# Mutating a minibinder against a Pseudomonadota peroxiredoxin

The target is a peroxiredoxin from Pseudomonadota.

Target sequence: MYFARGIRAPSFSLRSTDDTRLNLSDLAGKYGTVVVFICNHCPYVVRALEDMKFEAQALQNKGIEVIAICSNDPIKYPDDSFDKMQKFAVQNAFNFPYLHDEDQSVARAYDAQCTPDFFGFNSALELEYRGRLNNRRDGATGLSRELYDAMMQIKETGKGPDQQLPSIGCSIKWAD

Starting binder sequence: MEKIFKELIEMYKRESKKKSPKEKYRLKIEILREAENLFKSSGYEKEYDKFVKELFKEIKKVN

Every structure and outcome here comes from computational prediction, and none has been tested experimentally.

## I29->Y

The first variant carries I29->Y in the binder's second helix and is predicted to be severely damaging. In the starting design, I29 rests against target A89, V90 and A93, a patch of small nonpolar side chains. With tyrosine, the binder cannot be placed reliably on the target. A long ring tipped with a hydroxyl probably does not fit where the compact isoleucine does. The starting design remains the incumbent.

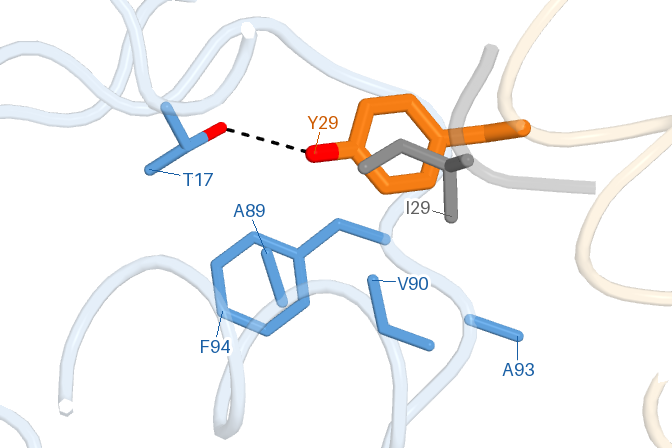
I29->Y near target A89, V90 and A93, with the old side chain in gray, the new one in orange and target residues in blue. Dashes in these pictures mark polar contacts in a single prediction; the text goes by what most predictions agree on, which may be fewer bonds.

## Y25->D

With Y25->D, also in helix 2, the modelled interface deteriorates sharply. Binder Y25 lies against target T17, D18, F96 and P97, and hydrogen-bonds to T17 and the backbone of Y98. The aspartate variant has no dependable binding mode. Aspartate likely lacks both the ring's broad surface and its reach, and it brings a negative charge near target D18. The tyrosine stays.

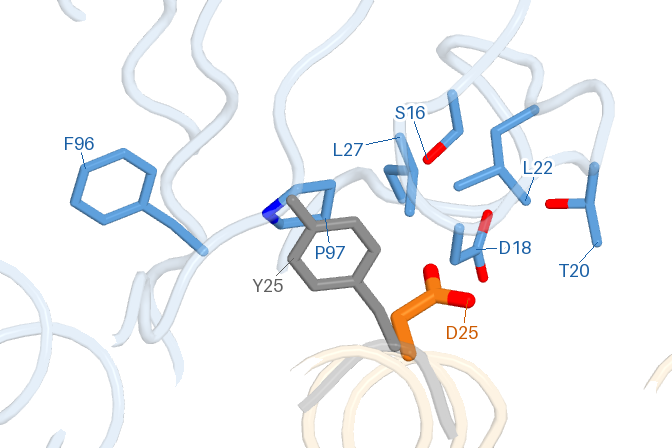
Y25->D, with the variant laid onto the earlier design's pose, near target D18, F96 and P97.

## F56->Y

F56->Y, in helix 3, gives a much poorer predicted binder. The original phenylalanine touches target D18, D19 and Q86, whereas the variant's position on the target is uncertain. The only chemical addition is a hydroxyl, which suggests that this site has little room for a longer side chain, or cannot satisfy another polar group. The mutation is dropped.

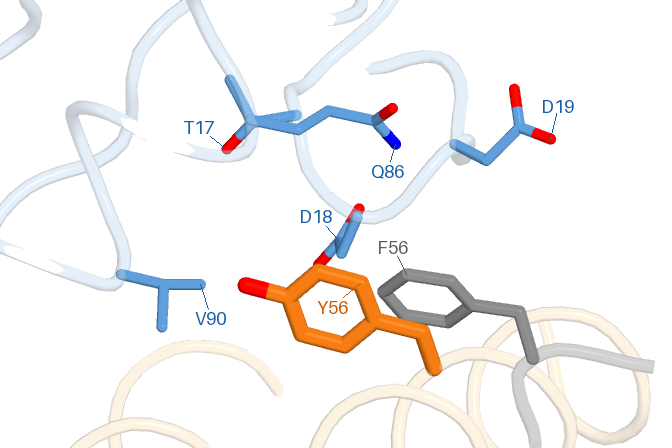
F56->Y beside target D18, D19 and Q86.

## K28->F/E45->R

Together, K28->F and E45->R are predicted to be very harmful. Binder K28, in helix 2, lies along target D18 and forms a salt bridge with it, while binder E45, in helix 3, has no lasting contact with the target. The variant yields no trustworthy complex. Replacing the aspartate's charge partner with a nonpolar ring is a plausible cause, but neither mutation is tested alone. The incumbent is unchanged.

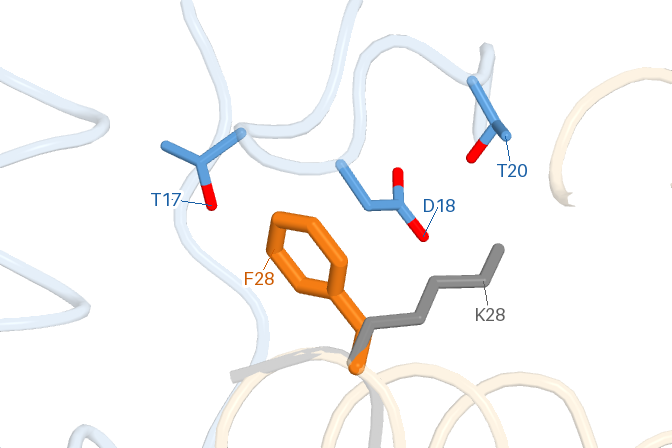
K28->F near target T17, D18 and T20.

## K22->R/Y25->Q

The helix 2 pair K22->R/Y25->Q is expected to hurt. In the incumbent, K22 touches target L27 and forms a salt bridge with target E65. Arginine preserves that positive charge, while glutamine at binder position 25 can hydrogen-bond but has no ring to lay against target F96 and P97. Losing the ring is the likelier problem, although the placement is too uncertain to show new contacts. The pair is not kept.

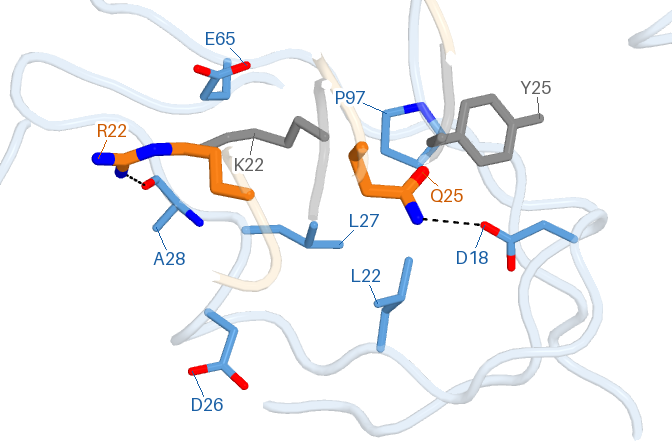
K22->R/Y25->Q near target D18, L27, E65 and P97.

## K22->A/Y25->N

K22->A/Y25->N is a poorer predicted binder than the incumbent. Binder A22 only grazes target L27 and E65, and the salt bridge is gone. Binder N25 hydrogen-bonds to target S16 and D18 and still touches P97, but gives up the tyrosine's contacts with T17, F96 and Y98.

The changes spread along the helix. Binder P21 meets target D26, and binder R26 trades its hydrogen bond to target Q57 for contact with Q60 and a salt bridge to E65. Binder I29 loses target A89 and V90. The new polar contacts apparently do not make up for the lost packing, though the blame cannot be divided between the mutations. The starting design stays.

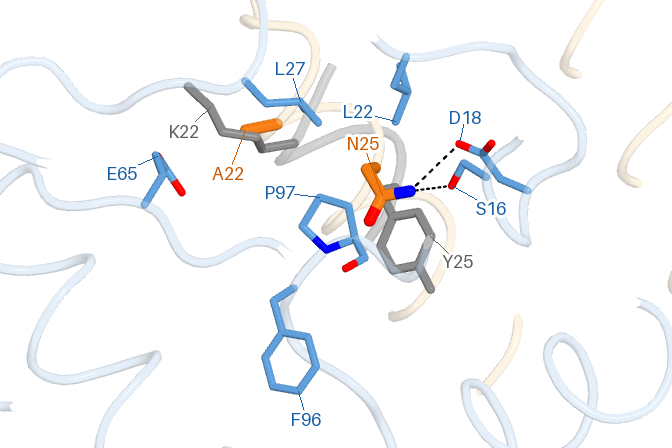
K22->A/Y25->N near target S16, D18, L27, E65 and P97.

## F56->L

The modelled interface improves with F56->L. Leucine keeps the phenylalanine's contacts with target D18 and D19 but no longer reaches Q86. One helical turn away, binder K60 gains a hydrogen bond to the backbone of target D19, alongside its existing salt bridge. A smaller nonpolar side chain may let helix 3 settle more comfortably against these residues, which would also fit the result for the larger tyrosine. This variant becomes the incumbent.

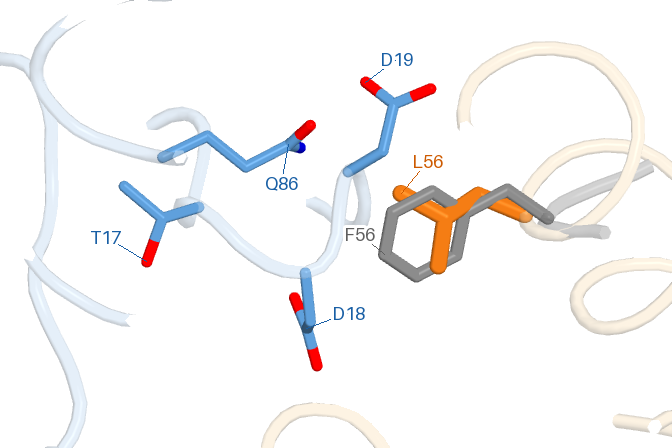
F56->L beside target D18, D19 and Q86.

## R33->Q

R33->Q, in helix 2, is expected to hurt badly. Binder R33 lies against target V90 and A93 and hydrogen-bonds to the backbone of V90 and Q91. With glutamine, no reliable arrangement of the complex emerges. Arginine's long chain and charged tip are well suited to reaching backbone carbonyls near a helix end, and the shorter, neutral glutamine probably cannot do the same. R33 is retained.

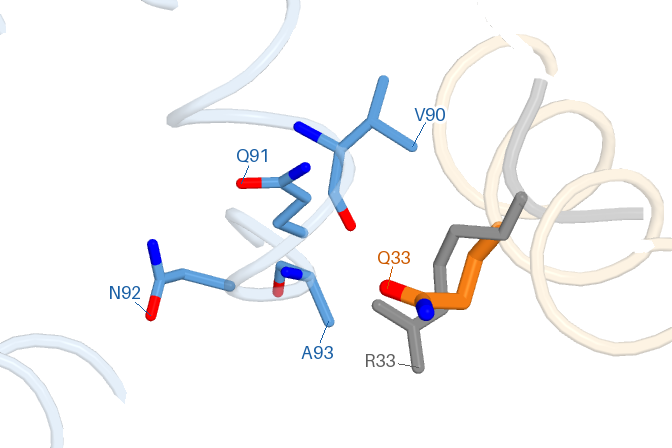
R33->Q next to target V90, Q91, N92 and A93.

## K22->R

On its own, K22->R is predicted to be strongly advantageous. In the current incumbent, the lysine touches target Q60 and E65 and forms a salt bridge with E65. Arginine keeps all of this and also reaches target P97. Its broad, flat tip may fit this surface better, although the modest change in contacts does not fully explain so large a gain. The result also points to Y25->Q as the likely culprit in the earlier pair. The new incumbent carries K22->R/F56->L.

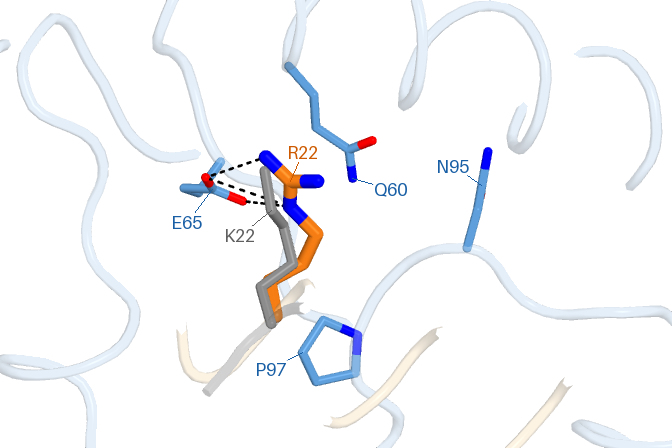
K22->R among target Q60, E65, N95 and P97.

## P21->K

P21->K is predicted to be tolerated, with no real gain. The binder's proline, in helix 2, only brushes target L22, D26 and L27. Lysine makes firmer contact with target L22 and D26 and adds a salt bridge to D26. Such a pair at the rim of an interface may repay little more than the cost of displacing water and ordering a flexible side chain. The incumbent keeps its proline.

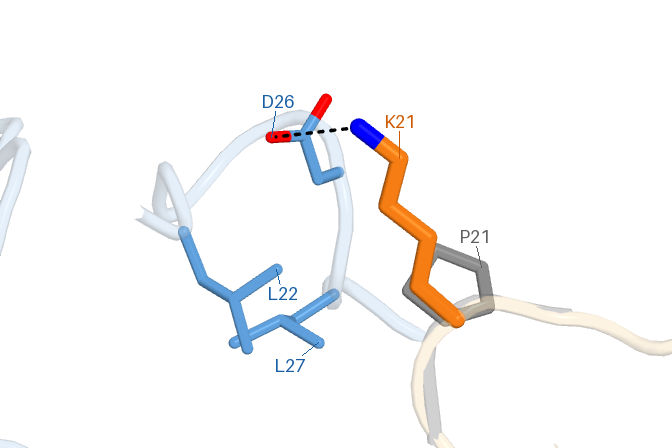
P21->K near target L22, D26 and L27.

## R26->A

The modelled interface is about as good with R26->A as without it. Binder R26, in helix 2, hydrogen-bonds to target Q57 and rests against N95, while alanine merely skims target F94 and N95. Since most of the side chain can go at no evident cost, those contacts seem to contribute little. The mutation is not carried forward.

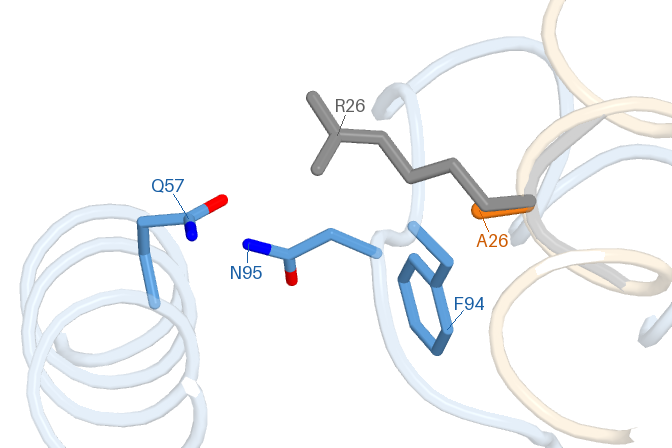
R26->A near target Q57, F94 and N95.

## P21->A/R22->K

Combining P21->A with R22->K produces a far poorer predicted binder. Like the proline, binder A21 has only faint contact with the target, here at L22 and L27. Binder K22 keeps the salt bridge to target E65 and the contact with P97 but loses Q60, and binder Y25 regains a hydrogen bond to the backbone of target Y98. These small shifts do not account for the size of the drop. It agrees with the earlier advantage of arginine over lysine, but P21->A may contribute too. Both mutations are discarded.

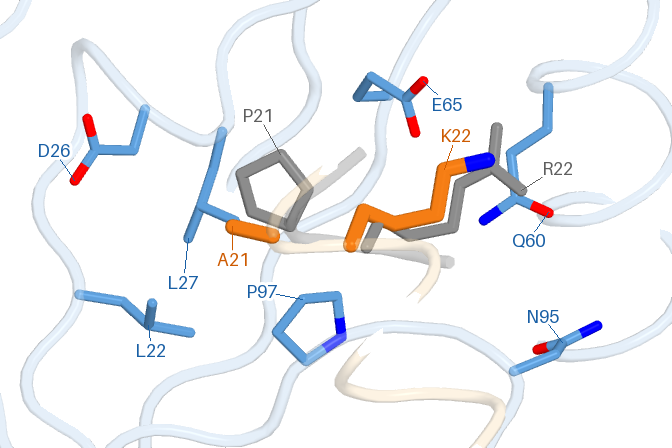
P21->A/R22->K near target L22, L27, Q60, E65 and P97.

## R26->I

R26->I is predicted to be harmless, though no better than the incumbent. Isoleucine keeps the contact with target N95 but cannot hydrogen-bond to Q57. Elsewhere, binder K53 loses its salt bridge with target D83. As with alanine, position 26 of the binder appears permissive, and the K53 bridge seems dispensable in this setting. The incumbent stands.

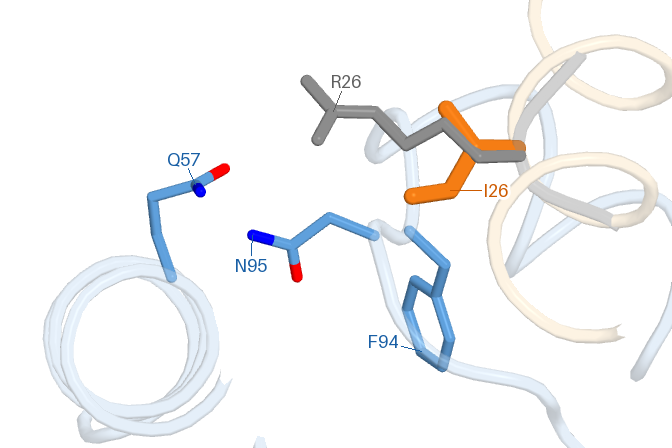
R26->I near target Q57, F94 and N95.

## L32->T

L32->T, in helix 2, is predicted to be highly damaging. Binder L32 leans on target V90, which binder I29 and R33 also touch. The threonine variant cannot be positioned with any certainty. Threonine is shorter, more polar and less favorable in a helix, so it may leave the valine poorly covered or weaken the helix itself. Leucine stays.

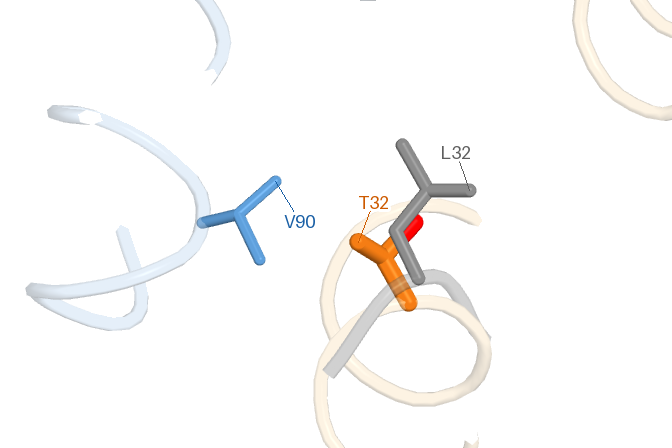
L32->T, with the variant laid onto the earlier design's pose, beside target V90.

## L32->E/E36->P

The modelled interface deteriorates greatly under L32->E/E36->P. In the incumbent, L32 covers target V90, and E36, a turn further along helix 2, lightly touches target V90 and Q91. The variant has no credible placement. Glutamate would put a charge against a nonpolar side chain, and proline would interrupt the helix's backbone hydrogen bonds. Either could be enough, and the pair is rejected.

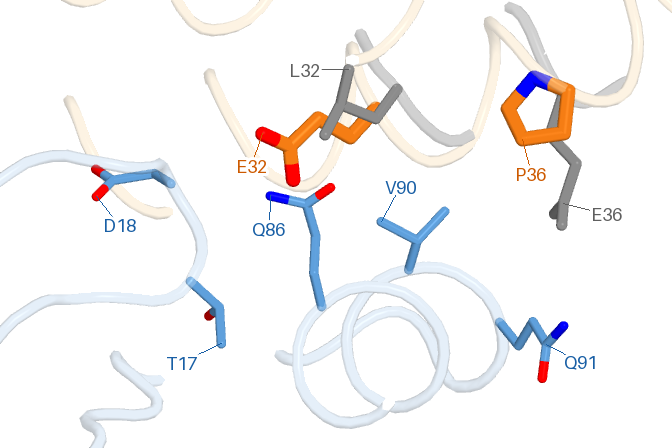
L32->E/E36->P, with the variant laid onto the earlier design's pose, near target Q86, V90 and Q91.

## E36->M/V52->M

E36->M/V52->M is predicted to be helpful. Beforehand, binder E36 hardly reaches target V90 and Q91, and binder V52, in helix 3, hardly reaches target Q86. Both methionines now settle against those same residues. Long, flexible and nonpolar, they plausibly fill gaps along this target helix, covering the valine and the carbon stems of the glutamines. Their separate contributions are unknown, and both join the incumbent.

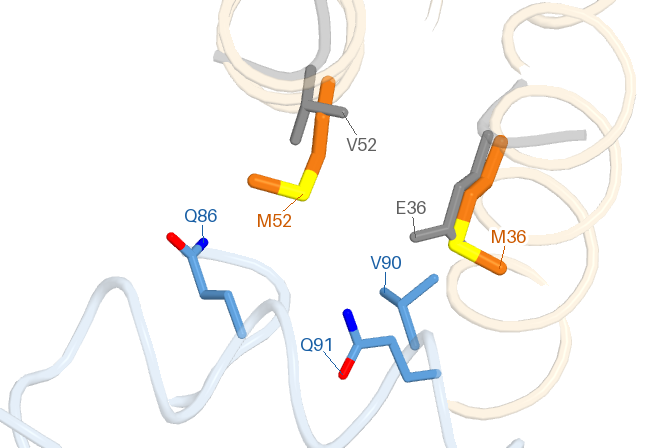
E36->M/V52->M beside target Q86, V90 and Q91.

## E23->Q/K60->R

E23->Q/K60->R is expected neither to help nor to hurt. Binder position 23, in helix 2, makes no persistent target contact with either side chain. In helix 3, binder K60 has a salt bridge and a backbone hydrogen bond to target D19, whereas arginine only brushes D19 and T20. Those bonds seem to matter little, unless E23->Q offsets their loss. The incumbent is kept.

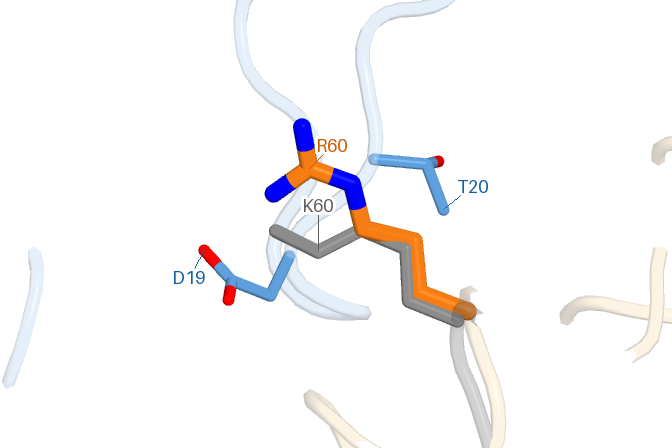
K60->R near target D19 and T20.

## R22->V

R22->V is predicted to be tolerated, leaving the design roughly level with the incumbent. Valine still touches target E65 and P97 but loses the salt bridge and the contact with Q60. Binder R26 picks up a hydrogen bond to target Q60, and binder Y25 loses its packing against target T17. A positive charge at binder position 22 is therefore not essential in the model. Packing, with R26 taking over at Q60, may be sufficient, but the contacts do not clearly explain why valine matches arginine when lysine falls short. R22 is retained.

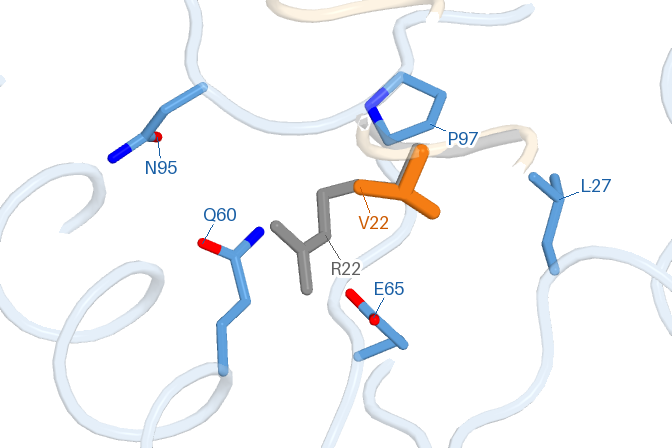
R22->V among target L27, Q60, E65 and P97.

## The final design and what the target wants

The best design carries K22->R/E36->M/V52->M/F56->L. It is a far better predicted binder than the starting design, and its interface is modelled with confidence.

Final binder sequence: MEKIFKELIEMYKRESKKKSPREKYRLKIEILREAMNLFKSSGYEKEYDKFMKELLKEIKKVN

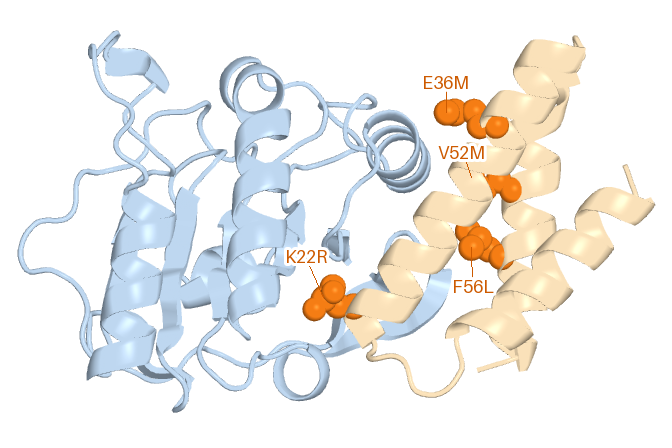
The final complex, with the target in pale blue, the binder in pale orange and the side chains that differ from the start as orange spheres.

The predictions favor a binder whose helix 2 closely covers the target's nonpolar patch at A89, V90 and A93. That calls for a compact hydrophobic residue such as isoleucine at binder position 29, leucine at 32, and arginine at 33 to reach the target backbone. They also favor tyrosine at binder position 25, against target T17, D18, F96 and P97, and probably lysine at 28 opposite target D18.

Around this core, the predictions favor methionines at binder positions 36 and 52, tested only together, and leucine over an aromatic ring at 56. At 22, arginine is preferred to lysine, and valine does about as well as arginine. Binder positions 21, 23, 26 and 60 accept some substitutions, and a polar contact gained or lost there need not change predicted binding.

The changes to avoid, according to the models, are tyrosine at binder position 29 or 56, smaller polar residues at 25, threonine at 32 and glutamine at 33. A charge at 32 and a proline at 36 are also suspect, although they are only tested as a pair.